Engineer: The target is an anti-sigma factor antagonist from Cyanobacteriota: MPGFDKVSPLRIDREIGQHCQIFRLSGIFDVFSVPTFCRVLEKSVEENPRNSILDFTDVDLIDSSSFGVLVDLCKKIQKNGGTLQIVGSPRVARVIQCLRLEQFLSLQPSVDAALRNLEKS

The starting minibinder is: MEKEKELKELKKKAIEIIDELFENRDKYKTKESVELTDEQYDVLSKLFDLPEFKNLDDRLTFLDFLQFLDKGNEEEAKKYAEEFKKVLE

Computed backbone of the complex, before any changes:
Amino acid sequence: MPGFDKVSPLRIDREIGQHCQIFRLSGIFDVFSVPTFCRVLEKSVEENPRNSILDFTDVDLIDSSSFGVLVDLCKKIQKNGGTLQIVGSPRVARVIQCLRLEQFLSLQPSVDAALRNLEKS
Amino acid sequence: MEKEKELKELKKKAIEIIDELFENRDKYKTKESVELTDEQYDVLSKLFDLPEFKNLDDRLTFLDFLQFLDKGNEEEAKKYAEEFKKVLE
């Protein structure tokens, strides 16, 4: 086994509720994880376009290519009439805010806040 | 004139942030993340509101710099630092 291969695979746990789906992510979200992320999220959104919450609480790092994918996913969901909200770890939230993406990605401080935001609609 | 001077100062401060972070790169090899001060975040937020940074890819170049600095990859961090500085020219 190569001794330099210390990347935690991205894990995505999907919870389907009556009003939304919650995707709980853990590990490292980077260029190597993008195909897995796209396979899971794009298929789920296309089959059942509804409200989605991405929970990044256990994700410490998102690279630049992964942010590009998030932006494209958000555009696709909005075009199909759905919603997407992001819950970030403290570090991920700071990066989203620095990049000036917090409004576009609907950054929320918690899953509970994201759920309450859906009930206002 | 005043806007041109303010823009020039903002770009100068952004370059100083990049140079400071890179010069301290050995500190970040032992940490989980690069930390920016509130003043540094303010400078970057103002910079990224400028029309020159409407293209997300230009803003993401700075993120690439930070991420390679966090990973201890000096070669890639330096590459993206220089790429970002070219956007500022």
């Amino acid at each position: 086994m190569p001794g330099f291969d210390k990347v935690s695979p991205l894990r995505i746990d999907r919870e389907i509720g009556q009003h939304c789906q919650i995707f709980r992510l853990s590990g490292i979200f980077d260029v190597f994880s993008v195909p897995t992320f796209c396979r899971v999220l794009e298929k789920s959104v296309e089959e059942n376009p509804r409200n989605s919450i991405l929970d990044f609480t256990d994700v410490d790092l998102i690279d630049s290519s992964s942010f590009g994918v998030l932006v494209d996913l958000c555009k696709k969901i909005q075009k199909n009439g759905g919603t997407l909200q992001i819950v970030g770890s403290p570090r991920v939230a700071r990066v989203i805010q620095c990049l000036r993406l917090e409004q576009f990605l609907s950054l929320q401080p918690s899953v509970d806040a994201a759920l309450r935001n859906l009930e206002k609609s | 004139m005043e806007k041109e001077k303010e823009l020039k100062e903002l770009k100068k401060k952004a370059i100083e942030i990049i140079d400071e972070l890179f010069e301290n790169r050995d500190k970040y090899k032992t940490k989980e993340s690069v930390e920016l001060t509130d003043e540094q975040y303010d400078v970057l937020s103002k910079l990224f509101d400028l029309p020159e940074f409407k293209n997300l890819d230009d803003r993401l170049t700075f993120l690439d710099f930070l991420q390679f600095l966090d990973k201890g990859n000096e070669e890639e961090a330096k590459k993206y630092a220089e790429e970002f500085k070219k956007v500022l020219e």

Analyst: All structures and binding effects discussed here are computed predictions, not measurements.

Engineer: The binder's R59 rests against the target's L99 and hydrogen-bonds to its backbone. Could R59D boost binding?

Analyst: No, it is predicted to reduce binding sharply, and no reliable bound arrangement emerges. Aspartate is short and cannot donate that hydrogen bond, so it probably removes an anchor. The starting design remains the template, the best version so far.

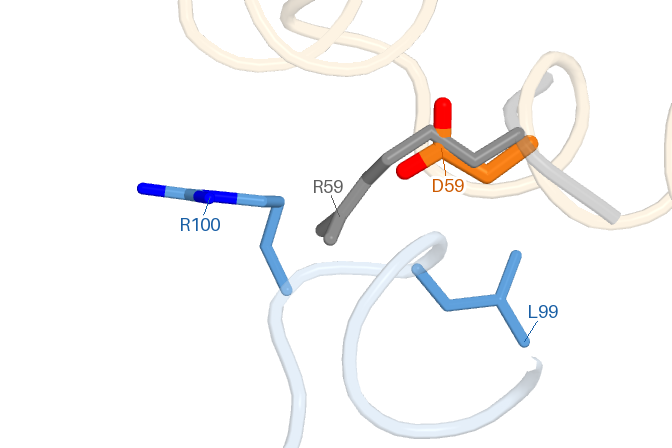
R59D near the target's L99 and R100, with the old side chain gray, the new one orange and target residues blue. Each close-up shows one of several predicted models, with close polar atoms joined by dashes; some don't hold up in repeat predictions, and the text doesn't count them.

Engineer: The binder's Y41 lies against the target's R94 and C98. Does Y41F bind more tightly than the template?

Analyst: Yes, it is predicted to, and it becomes the template. F41 keeps both contacts and adds the target's Q97. The binder's L36 gains a backbone hydrogen bond to R94, though its L44 leaves C98. Without the hydroxyl, the ring may settle more comfortably.

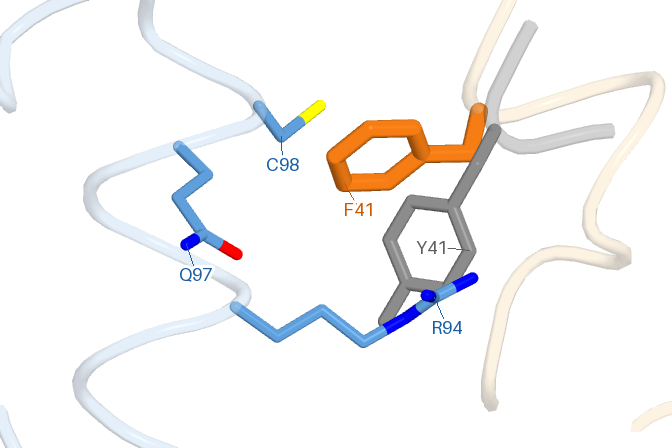
Y41F beside the target's R94, Q97 and C98.

Engineer: The binder's L60 touches the target's F67. What's the verdict on L60F?

Analyst: Unfavorable: weaker predicted binding. The ring keeps F67 and also reaches the target's G68, so the contacts alone don't explain the decline.

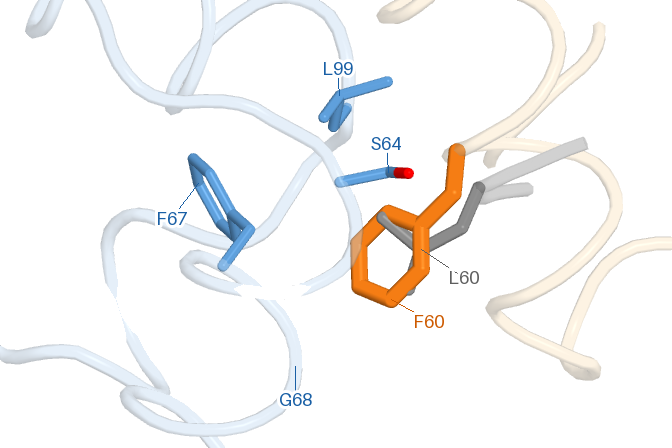
L60F with the target's S64, F67, G68 and L99.

Engineer: E35, in a binder loop, has no consistent contact with the target. Does E35D enhance affinity?

Analyst: No, computed affinity is diminished. The shorter aspartate makes no lasting contact either, leaving the cause unclear.

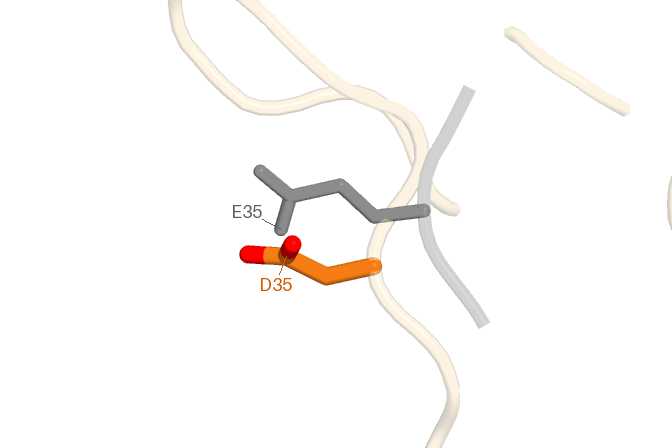
E35D, with no target residue close enough to show.

Engineer: The binder's S33 only grazes the target's R91, and its F62 has no regular partner on the target. Where does S33Q+F62W stand against the template?

Analyst: Ahead in the predictions, so both substitutions carry forward. Q33 lies against R91, and W62 reaches the target's C98. The larger side chains plausibly bridge gaps, but neither can be credited alone.

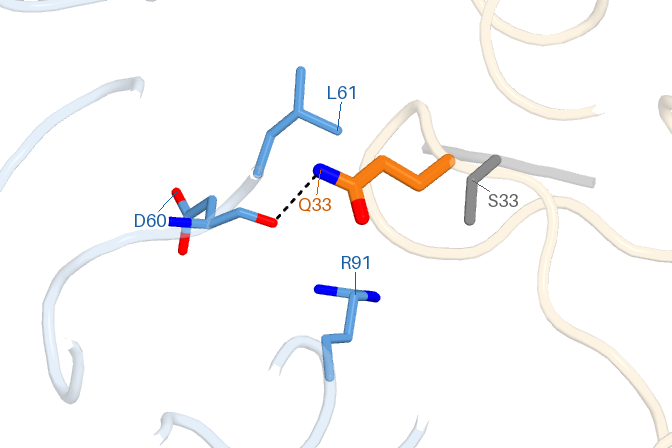
S33Q near the target's D60, L61 and R91.

Engineer: The binder's F41 sits against the target's R94, Q97 and C98. Does F41I make it a weaker binder?

Analyst: Yes, far weaker by prediction, with no dependable placement on the target. Tyrosine and phenylalanine both offer a broad, flat ring, and the shorter, branched isoleucine probably cannot cover the same patch.

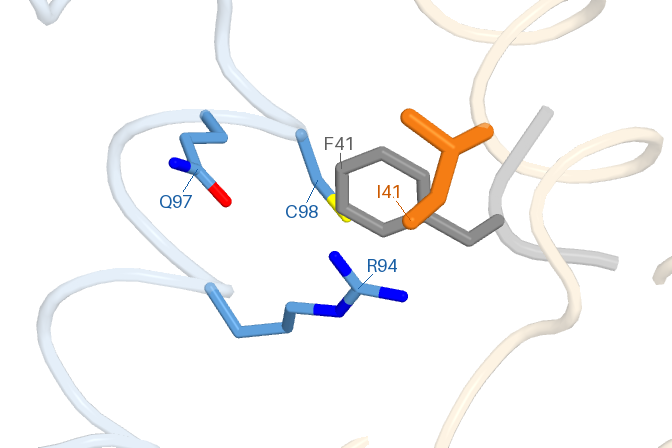
F41I alongside the target's R94, Q97 and C98.

Engineer: The binder's L60 now touches the target's S64. Its Q67 contacts the target's L61 and D63 and hydrogen-bonds to the backbone of I62. Could L60I+Q67L strengthen binding?

Analyst: No, the pair is expected to weaken binding greatly. Both new residues keep the packing contacts, but leucine cannot form the hydrogen bond, and the binder's L56 loses the target's L101. The missing bond is a suspect, although either substitution could be responsible.

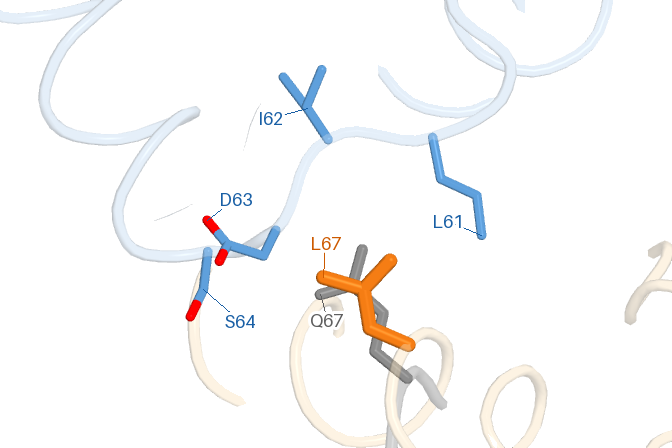
Q67L with the target's L61, I62, D63 and S64.

Engineer: Take the binder's Q67 alone, with those same partners. Does Q67R bind more tightly?

Analyst: No, modelled binding is much weaker. Arginine leaves those partners for the target's S65 and G68 and a salt bridge with D72, and the binder shifts. Some new contacts form, but its L56 loses the target's V71 and L101, and its R59 stops packing against L99. The salt bridge apparently cannot repay the disruption.

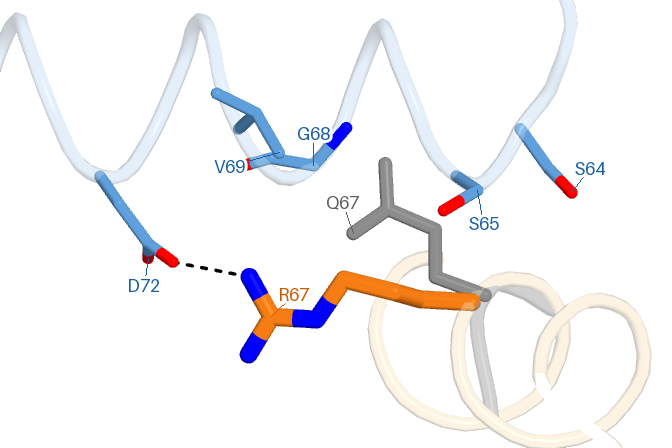
Q67R with the target's S64, S65, G68, V69 and D72.

Engineer: Back to the binder's E35, still without a lasting target contact. What's the verdict on E35Q?

Analyst: Unfavorable: binding is expected to weaken. Q35 just brushes the target's R91, while the binder's L56 and R59 lose their packing against the target's L101 and L99. Why those distant contacts change is unclear.

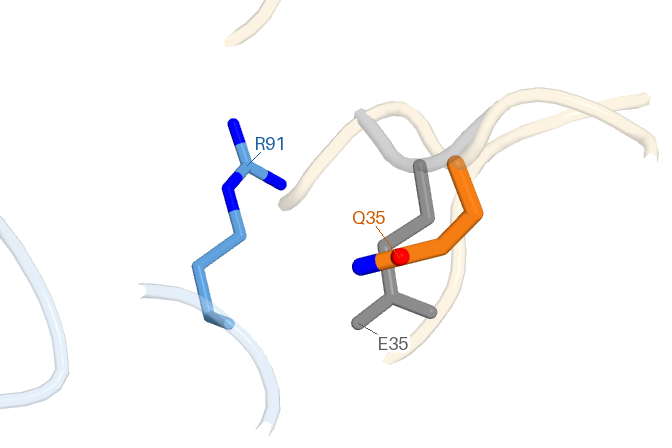
E35Q near the target's R91.

Engineer: The binder's L63 nestles against the target's S64, F67 and V95. Does L63M show enhanced affinity?

Analyst: No, predicted affinity is greatly diminished. Methionine keeps F67 and V95 but trades S64 for the target's I62. The binder's D70 gains packing against the target's R91, while its L56 loses L101. Both side chains are hydrophobic, so leucine's compact, branched shape probably matters.

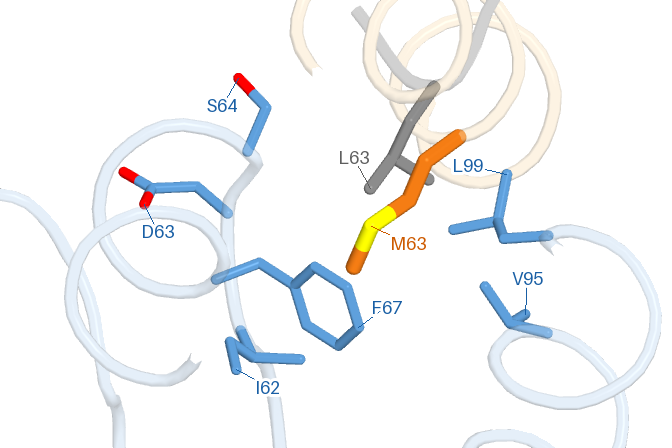
L63M among the target's I62, D63, S64, F67, V95 and L99.

Engineer: The binder's E35 still holds nothing on the target. With Q33 and W62 present, where does E35D stand?

Analyst: Level with the template in the predictions, so E35 stays. D35 only skims the target's R91. Keeping the negative charge seems tolerable in this background, but brings no advantage.

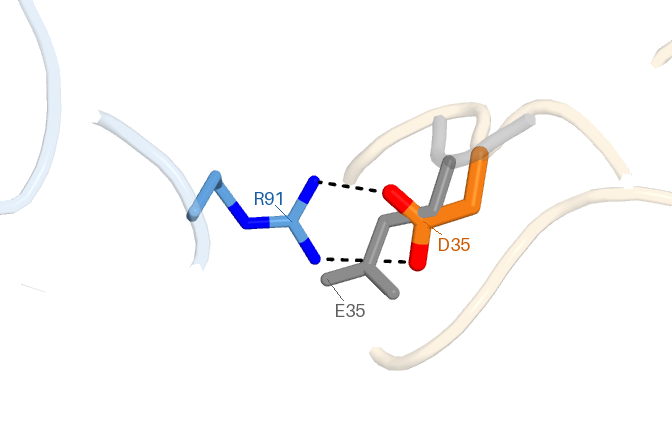
E35D near the target's R91.

Engineer: In this template, the binder's L60 touches the target's S64. Does L60F weaken binding here?

Analyst: No, predicted binding is stronger, and F60 joins the template. The ring spans the target's S64, F67, G68 and L99. The binder's L56 gains the target's F104, its L63 gains L99, and its R59 adds a hydrogen bond to the backbone of R100. Glycine has no side chain, which may leave room for a ring. Since L60F fared worse before S33Q+F62W, its benefit seems to depend on that background.

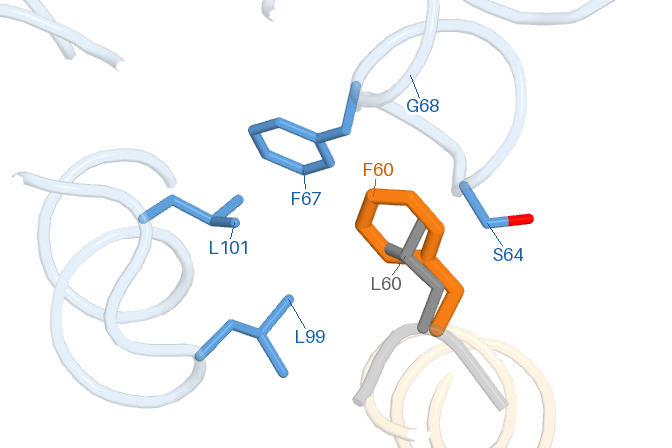
L60F with the target's S64, F67, G68, L99 and L101.

Engineer: The binder's loop residue E32 makes no persistent target contact. Could E32L boost binding?

Analyst: No, predicted binding drops severely, and the complex has no trustworthy arrangement. No lost contact accounts for that. Perhaps the negative charge helps near the target's R91, or leucine disturbs the loop.

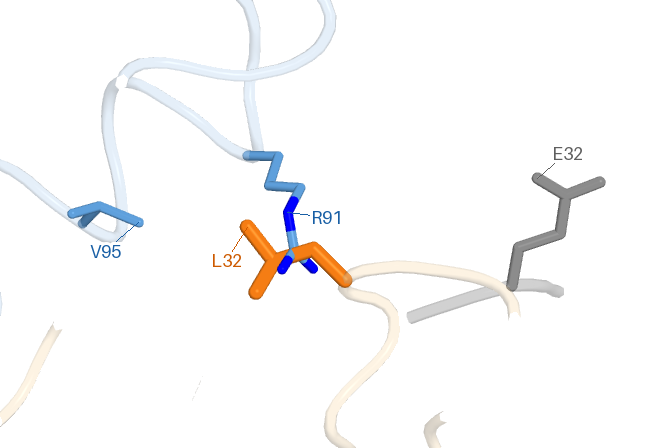
E32L near the target's R91 and V95.

Engineer: T30, in the same binder loop, also stays clear of the target. Does T30G bind more tightly?

Analyst: No, computed binding is weaker. Glycine makes no steady contact, yet the binder's L56 loses the target's F104, and its R59 loses the bond to R100. A more flexible loop might alter how the binder sits.

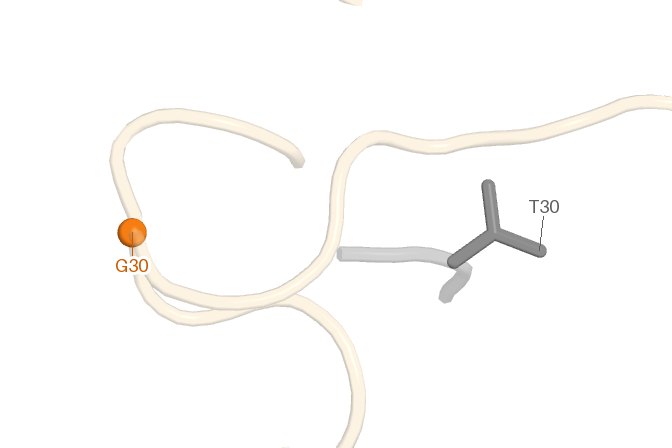
T30G, with no target residue near enough to draw.

Engineer: The binder's S45 rests against the target's C98. What's the verdict on S45W?

Analyst: Strongly unfavorable: predicted binding is much weaker, with no credible docking position. Serine fits at close quarters, where tryptophan is probably too bulky.

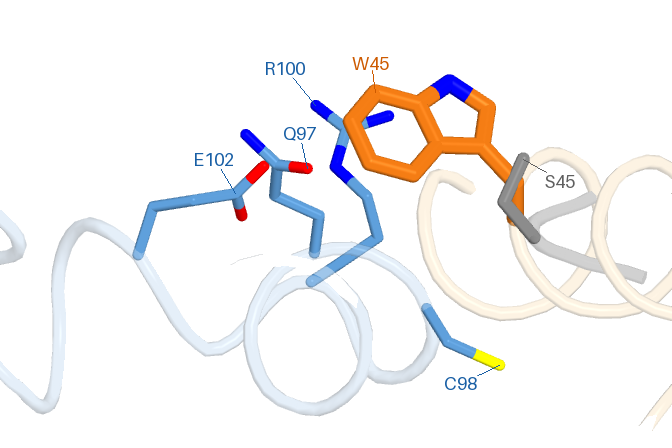
S45W near the target's Q97, C98, R100 and E102.

Engineer: The binder's Q67 now touches the target's L61 and still hydrogen-bonds to the backbone of I62. Does Q67I enhance affinity?

Analyst: No, expected affinity is diminished. Isoleucine touches the target's L61 and D63 but cannot make the bond. The binder's V34 gains a backbone hydrogen bond to the target's R91, while its L56, R59 and L63 lose F104, R100 and V95 respectively. Every replacement at binder position 67 drops the I62 bond, suggesting that it helps hold the helix in place.

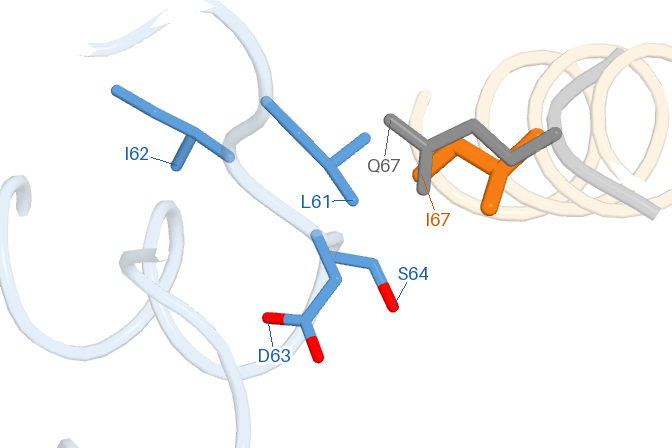
Q67I beside the target's L61, I62, D63 and S64.

Engineer: The binder's F48 covers the target's C98 and L99. Where does F48M stand against the template?

Analyst: Behind it, by prediction. Methionine touches the target's L99 and R100, and the binder's Q67 picks up D63. However, binder positions 48 and 44 both lose C98. A flexible chain probably covers this patch less well than a ring.

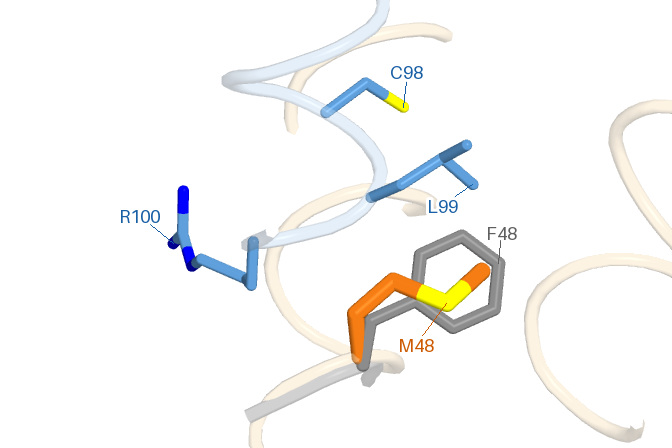
F48M with the target's C98, L99 and R100.

Engineer: The binder's D38 forms a salt bridge with the target's R94. Does D38V make it a weaker binder?

Analyst: Yes, much weaker in the model, and no convincing bound arrangement remains. Valine cannot pair with arginine's positive charge, so the lost salt bridge is the likely cause.

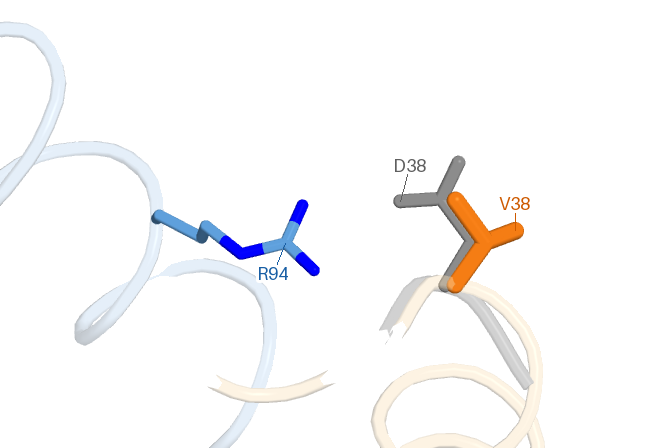
D38V next to the target's R94.

Engineer: Which design comes out best overall?

Analyst: The one carrying S33Q+Y41F+L60F+F62W. It is predicted to bind far better than the starting design, with a confidently modelled interface.

Its sequence is: MEKEKELKELKKKAIEIIDELFENRDKYKTKEQVELTDEQFDVLSKLFDLPEFKNLDDRFTWLDFLQFLDKGNEEEAKKYAEEFKKVLE

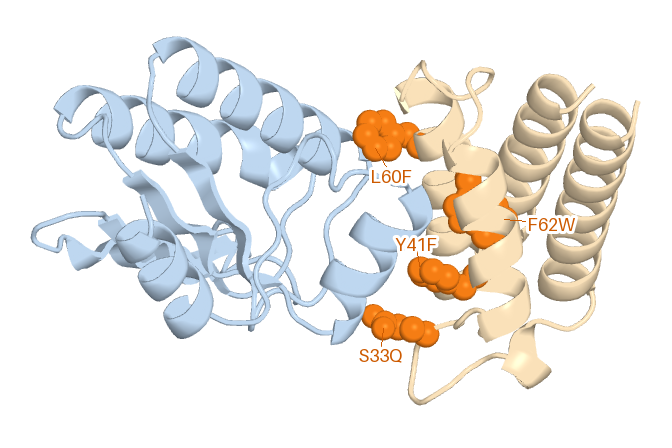
The final complex, with the target pale blue, the binder pale orange and side chains that differ from the start as orange spheres.

Engineer: What does this target want from a binder?

Analyst: The predictions favor closely fitted hydrophobic side chains over the target's F67, V95, C98 and L99. On the binder, that means phenylalanine at 41 and 48, leucine at 63 and a small residue such as serine at 45. Phenylalanine at 60 is favored once Q33 and W62 are present, and those two are supported only as a pair. The binder's L56 extends the packing to the target's V71, L101 and F104.

Around that patch, the predictions favor specific polar partners. The binder's D38 pairs with the target's R94, its R59 bonds to the backbone of L99 and R100, and its Q67 bonds to the backbone of I62. The binder's D49 and D70 also form salt bridges with the target's R100 and R91, and its D64 hydrogen-bonds to S64, though none of those three is varied here.

The predictions argue against removing the polar anchors, crowding binder position 45, or replacing the fitted rings and L63 with other hydrophobic shapes. They also favor keeping the binder's T30, E32 and E35, since even residues without steady target contacts can prove costly to change.